Editing a nanobody against a cyanobacterial NfeD-like protein

The target was an NfeD-like C-terminal domain-containing protein from Leptolyngbyaceae cyanobacterium SM2_5_2, possibly just one domain of it: MNFPNINPIEKIWRELKLEAEQANFRQLTSLAVVVSDIKPFQKGRIQYQATYWFGRCEDNVTLVAGMPVEVVRREGNTWVVRFIPRL

The starting binder was a nanobody (VHH) of 119 residues: QVQLQESGGGLVQAGGSLRLSCAASGITISSYILAWYRQTPGKQRERIAIIYRYGTTNYVDSVKGRFTISRDDAKNTMYLQMNSLIPEDTAVYYCNLMKFSEEGSEEFWGRGTQVTVSS

A model of the two together, with the target as the first chain:
Amino acid sequence: MNFPNINPIEKIWRELKLEAEQANFRQLTSLAVVVSDIKPFQKGRIQYQATYWFGRCEDNVTLVAGMPVEVVRREGNTWVVRFIPRL
Amino acid sequence: QVQLQESGGGLVQAGGSLRLSCAASGITISSYILAWYRQTPGKQRERIAIIYRYGTTNYVDSVKGRFTISRDDAKNTMYLQMNSLIPEDTAVYYCNLMKFSEEGSEEFWGRGTQVTVSS
């Protein structure tokens, strides 16, 4: 059973925004979604503010596609991100 | 043809436990994001648990601490352990598989299994 005409990443965004509002997440504008894995010491890709950016994580973890993340700061064409456990 | 078959639902008294299974055929789940959704009549389908590749999980607050999602990629099966059930957990539970990239996406749904929690 598929949902034609819905991009899966757009579905992830809809659900993420609903969950963030229900949890009173205070900075909805800081939310992003991983679209290519971010491994330790490597850049991946995120969707943030309707466009694609490089992302990297300061923690020694792998952030896999689909995970919601919070942007912390910008470094050139790269956003530093971290995992959001509650979302 | 891809099929997702939920099982393990049924009638249980409040405080009880159930373990739901979602067996996949026609597809290998290892590259997918897996989730459980539930739906009560008159409400939108709600994602209650998600498990990513490599095993990281997340839950909505209403089930956190009571439900545990897991995956067994070798058996091509996902599970939802449901403990301390309350009547508000009564719903149809659906398994969901999702994979995407910048180029395209796939999503599959199970047919659903009824869970009924009596007081």

The site on the target combined a helical stretch (P8, I9, K11, I12, E15, E19) with strand and loop residues, including V35, D37, R45, Y52, T62 through M67, and F83. The binder's CDR2 lay against the region around V64, while its CDR3 covered the early part of the helix and reached across to R45. Residues are numbered sequentially along each chain, not by an antibody scheme.

All structures and changes in binding described here were computed, not measured. Each variant was made from, and compared with, the parent sequence, meaning the best design up to that point. Edits always refer to the binder.

1. Relative to the parent sequence, Y52→D made the predicted interaction with the target much weaker. The binder's Y52, in CDR2, had rested against target V64, G66 and M67, and with aspartate there the complex could not be modelled reliably. A short, charged side chain probably made a poor substitute for a broad ring on this nonpolar surface. The edit was dropped.

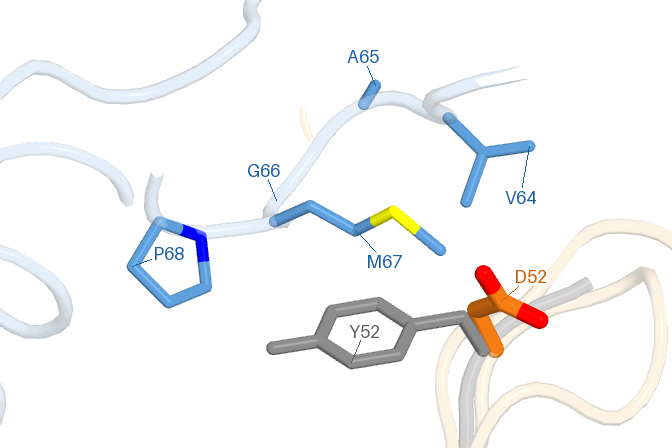
Y52→D near target V64, G66 and M67, with the variant laid onto the earlier pose; in the close-ups, the old side chain is gray, the new one orange and the target's residues blue. Dashes in these pictures mark polar contacts in a single prediction; the text counts only contacts that most of the models share.

2. With N58→F/F108→V, the binder was expected to bind the target far less avidly. N58, in CDR2, had hydrogen-bonded to the backbone of target P85 and L87, whereas F108, in CDR3, had only grazed target N2. The variant had no dependable binding pose. A phenylalanine side chain cannot form the bonds that asparagine made, but the damage could have come from either edit, and neither was kept.

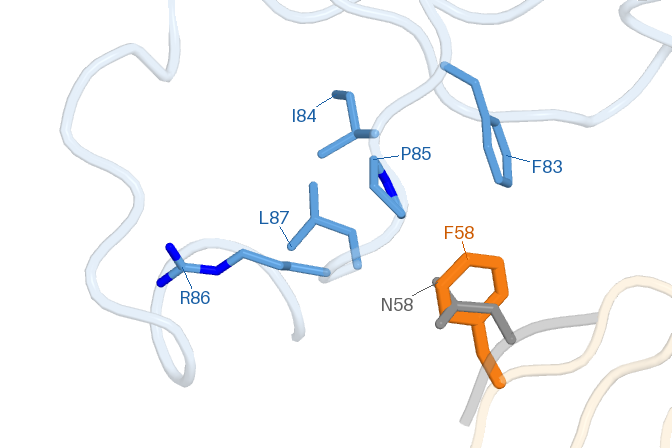
N58→F beside target P85, R86 and L87.

3. S105→G improved predicted binding. The serine, in CDR3, had leaned on target P8, and the glycine instead formed a backbone-to-backbone hydrogen bond with target I6. Elsewhere, binder Y37 gained a hydrogen bond to target K11, and binder S101 gained a backbone hydrogen bond with target N7. Glycine's small size and flexibility may have let the loop settle closer to the start of the helix. This variant became the parent sequence.

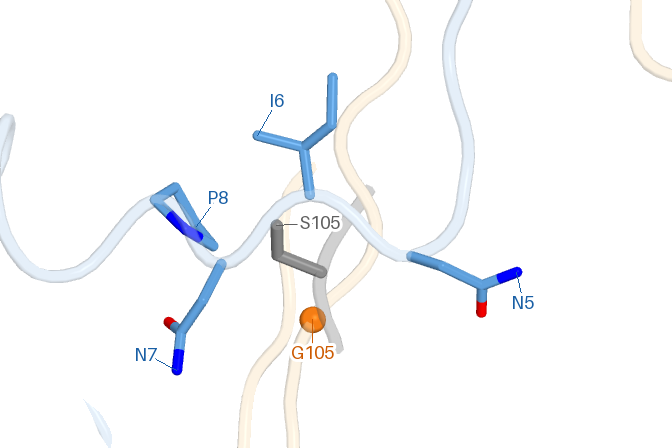
S105→G alongside target I6, N7 and P8.

4. Y54→M/S101→D, applied to this binder, yielded a tighter binder of the target in the predictions. In CDR2, Y54 had by now been touching only target V64, while methionine lay against both T62 and V64, perhaps because a flexible chain could follow that surface more easily. In CDR3, D101 kept the backbone hydrogen bond with target N7 that serine had made. The gain could not be assigned to either edit alone, and both were carried forward.

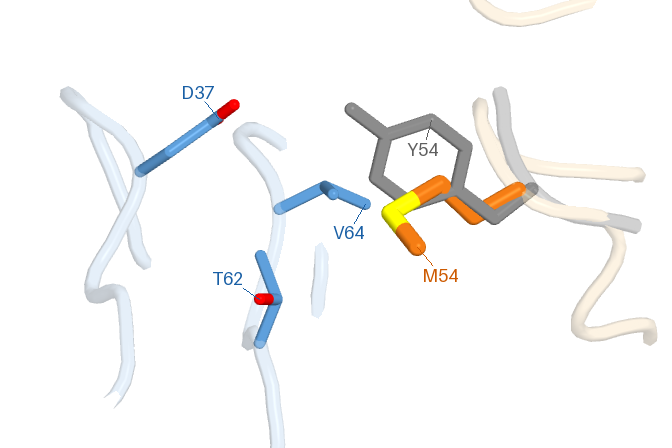
Y54→M next to target T62 and V64.

5. The modelled interface after G105→L was plausibly much less stable. In the current parent sequence, G105 made only light contact with target P4, N7 and P8. Leucine pressed against P8 and K11, and the binder shifted. Binder N58 picked up contacts with target P85 and L87, but binder M98 and F100 came away from P8, and binder R47 from E15. Together with the serine result, this suggested that a side chain at 105 got in the way of the surrounding fit. Glycine stayed.

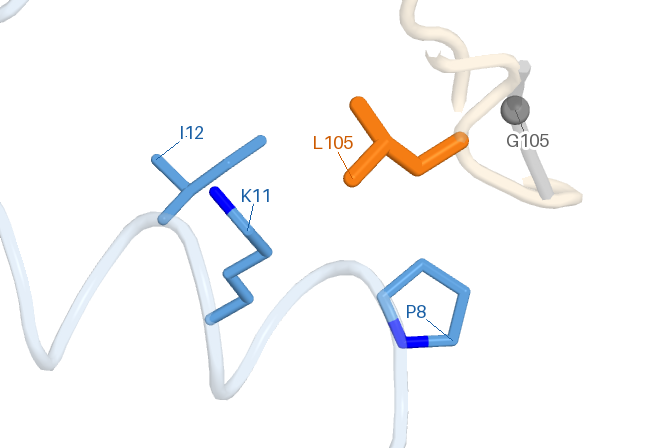
G105→L near target P8, K11 and I12, with the old binder laid onto the new pose.

6. Compared with the parent sequence, R53→Y made the computed interaction far weaker. R53, in CDR2, had formed a salt bridge with target D37 and touched V64. Tyrosine still met both, hydrogen-bonding to D37 and also to the backbone of A65, although binder M54 lost its contact with target T62. The neutral ring was well connected, yet it apparently could not replace a positive charge opposite the aspartate. Arginine was retained.

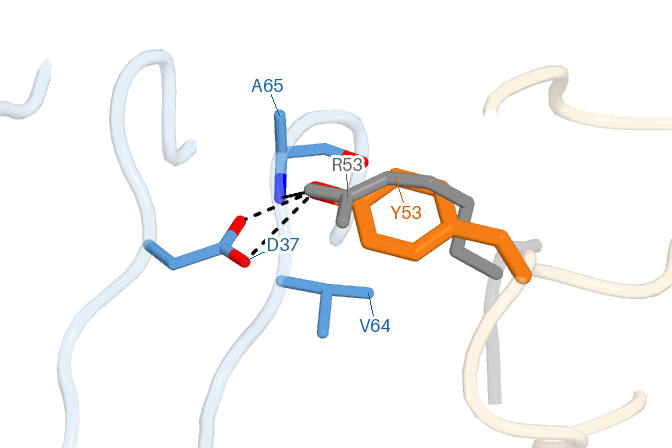
R53→Y facing target D37, V64 and A65.

7. With R53→I/G104→E, the predictions had the binder holding the target much less avidly. Isoleucine could not continue R53's salt bridge with target D37, and glutamate added bulk and charge to CDR3 where G104 had just brushed target N7. No trustworthy pose emerged. The result agreed with a need for arginine at 53, though the second edit might also have contributed. Both were discarded.

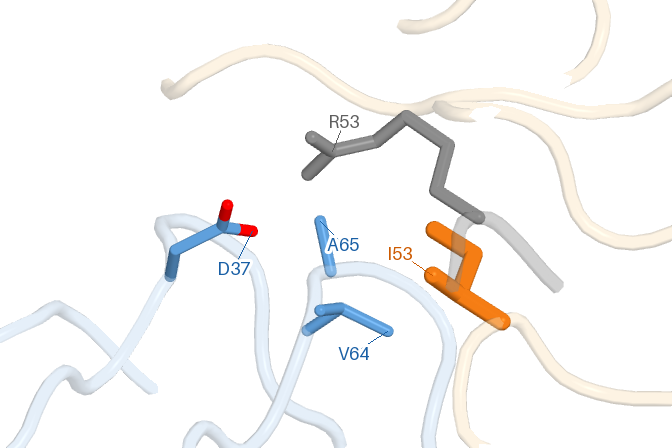
R53→I by target D37, V64 and A65.

8. E102→F greatly weakened predicted binding. E102, in CDR3, had made a salt bridge with target R45 while lying against the target's Y52. Phenylalanine preserved the contact with that tyrosine but gave up the salt bridge. The charge pair therefore seemed to be the more valuable part of the glutamate's role, and the parent sequence was unchanged.

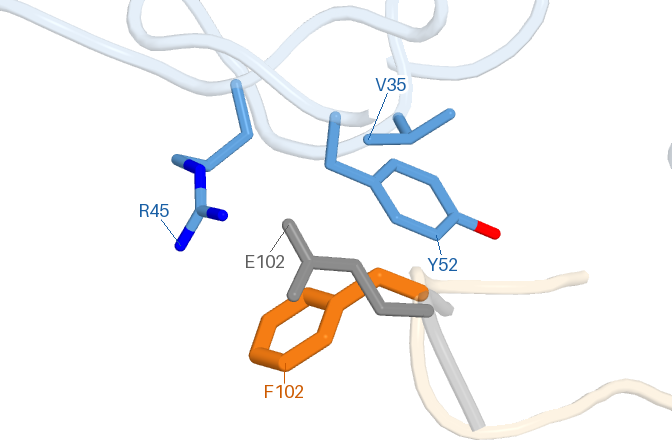
E102→F near the target's V35, R45 and Y52.

9. N96→F yielded what was predicted to be a tighter binder of the target. N96, at the base of CDR3, had no consistent contact with the target, whereas phenylalanine reached K11. Lysine has a long hydrocarbon stem beneath its charged tip, which likely offered the ring a suitable surface. The gain came even though binder R47, in the framework, lost its salt bridge with target E19. This variant became the new parent sequence.

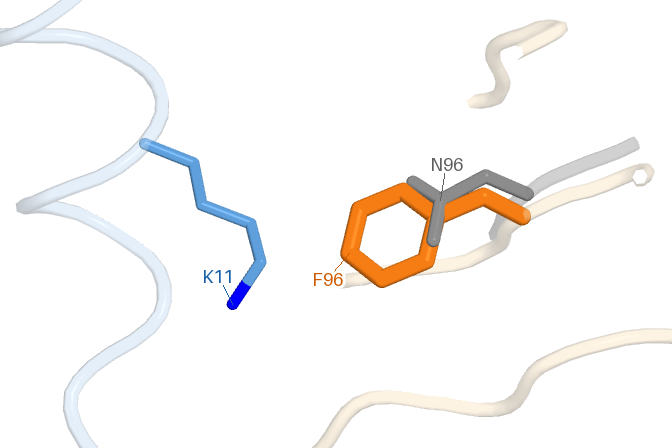
N96→F and target K11.

10. After E107→M, the computed interface was plausibly far less stable. E107, in CDR3, had formed a salt bridge with the same target K11, and the methionine variant could not be placed on the target with confidence. Nonpolar contact with this lysine had helped from position 96, but its charged tip seemed still to need an acidic partner. Glutamate stayed.

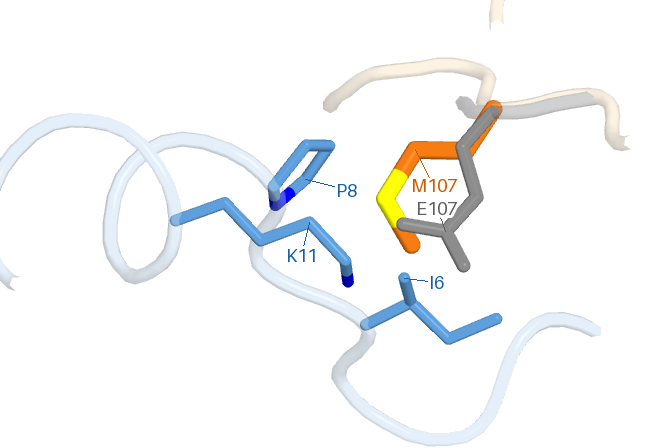
E107→M near target I6, P8 and K11, with the variant laid onto the earlier pose.

11. Relative to the parent sequence, G104→L made the predicted interaction much weaker. G104 had lightly touched target I6, while leucine found no lasting contact and the binder moved. The new pose restored the salt bridge from binder R47 to target E19 and added hydrogen bonds from binder N58 to the target's L87 backbone and from binder D101 to target S36. These gains did not explain the outcome. One possibility was that CDR3 needed glycine here to adopt its shape. The edit was rejected.

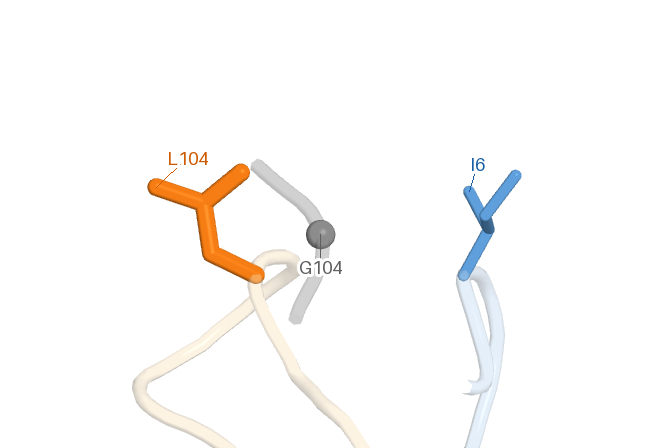
G104→L beside target I6.

12. With Y52→F, the binder was expected to bind far less avidly. The binder's Y52 had been lying against target G66 and M67, and removing just its hydroxyl left no reliable pose. Those contacts did not reveal why the hydroxyl mattered. Since aspartate had fared similarly, the position appeared to need the whole tyrosine, which was kept.

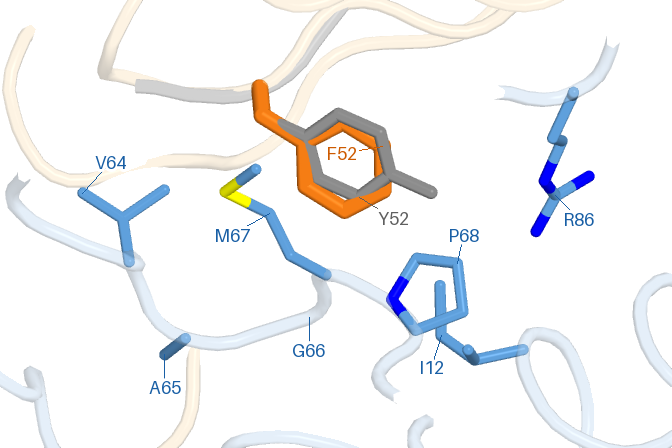
Y52→F near target G66, M67 and P68, with the variant laid onto the earlier pose.

13. F100→H sharply weakened binding in the predictions. F100, in CDR3, had nestled among target P8, I9, I12, V35 and G66, bridging the helix and the neighboring strands. With histidine, the modelled complex became uncertain. A smaller, more polar ring was probably ill suited to this hydrophobic patch, and phenylalanine remained.

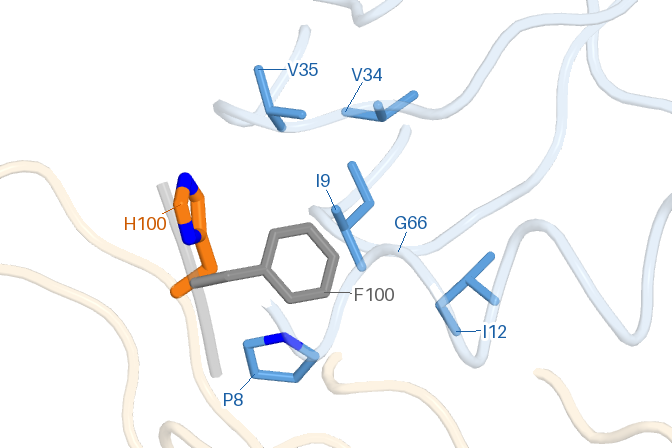
F100→H among target P8, I9, I12, V35 and G66, with the variant laid onto the earlier pose.

14. M54→Y/G104→L yielded a much looser predicted binder of the target. M54 had been in contact with target T62 and V64, and G104 had skimmed I6, but the variant settled into no convincing pose. Because G104→L was already very costly alone, this result said little about returning to tyrosine at 54. Neither edit was adopted.

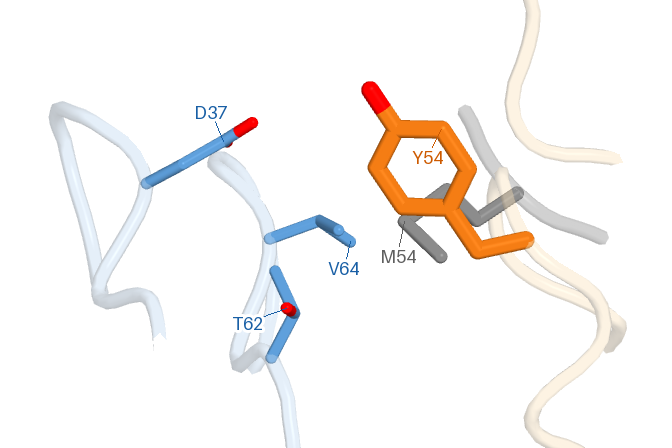
M54→Y next to target D37, T62 and V64.

15. The modelled interface after T56→I was plausibly about as stable as before. T56, in CDR2, had touched target M67 and F83. Isoleucine kept only the M67 contact, while binder R47 regained its salt bridge with target E19. Both side chains branch close to the backbone, which may explain why the swap was tolerated. With no clear gain, threonine stayed.

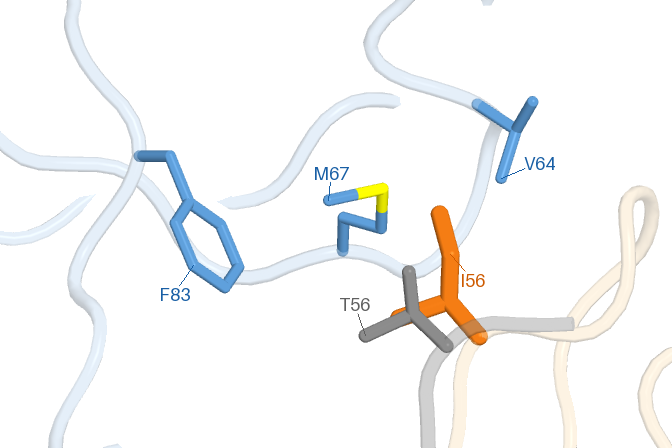
T56→I near target V64, M67 and F83.

16. Against the parent sequence, N58→T made the computed interaction much weaker. N58 was by now hydrogen-bonded to target E19, whereas threonine merely grazed P85 and L87. The binder shifted and its M54 left target T62, although its R47 again paired with E19. Threonine may have lacked the reach of asparagine's amide, and the earlier phenylalanine variant had lacked that polar group too. Asparagine was kept.

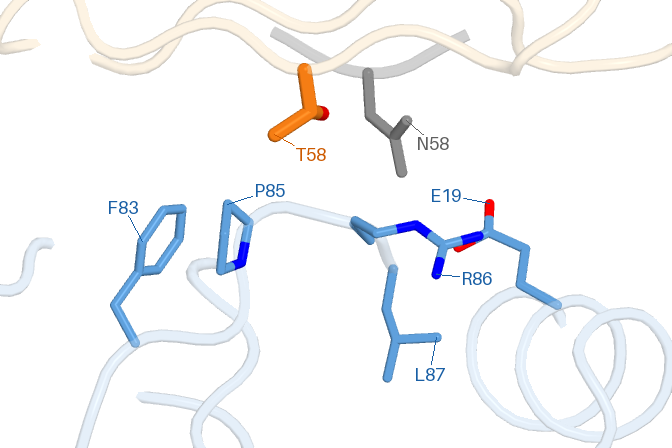
N58→T near target E19, P85 and L87.

The best design overall was variant 9, carrying Y54→M/N96→F/S101→D/S105→G. It had a confidently modelled interface and was predicted to bind far better than the starting nanobody.

Its sequence was: QVQLQESGGGLVQAGGSLRLSCAASGITISSYILAWYRQTPGKQRERIAIIYRMGTTNYVDSVKGRFTISRDDAKNTMYLQMNSLIPEDTAVYYCFLMKFDEEGGEEFWGRGTQVTVSS

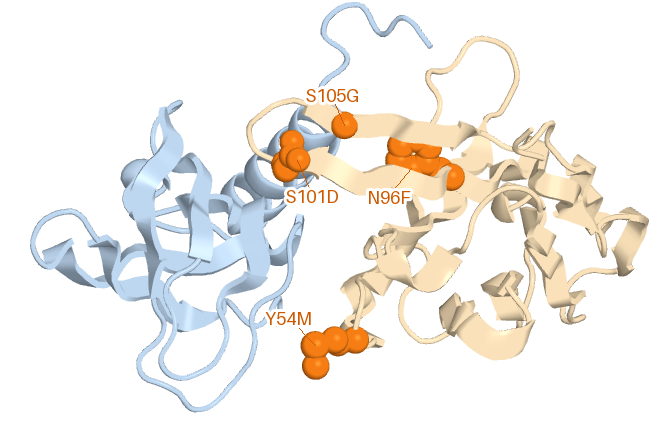
The whole final complex, with the target pale blue, the binder pale orange and the side chains that differ from the start shown as orange spheres.

For this target, the predictions favor a nonpolar center flanked by matched charges. The center is carried by binder F100 on the patch around target P8, I9, I12 and V35, with binder M98 alongside, and by the binder's Y52 against target G66 and M67. The favored charge pairs are binder R53 with target D37, binder E102 with target R45, and binder E107 with target K11, a lysine that also suits an aromatic neighbor at binder position 96. Elsewhere on the binder, they favor glycine at 104 and 105, asparagine at 58, and M54 and D101 as a pair, while 56 accepts threonine or isoleucine.

The predictions argue against neutralizing those three charge pairs, adding bulk at the two glycines, or making even conservative swaps at binder Y52 and F100. New contacts were a poor guide when the pose shifted to make them, and the salt bridge between binder R47 and target E19 appeared dispensable.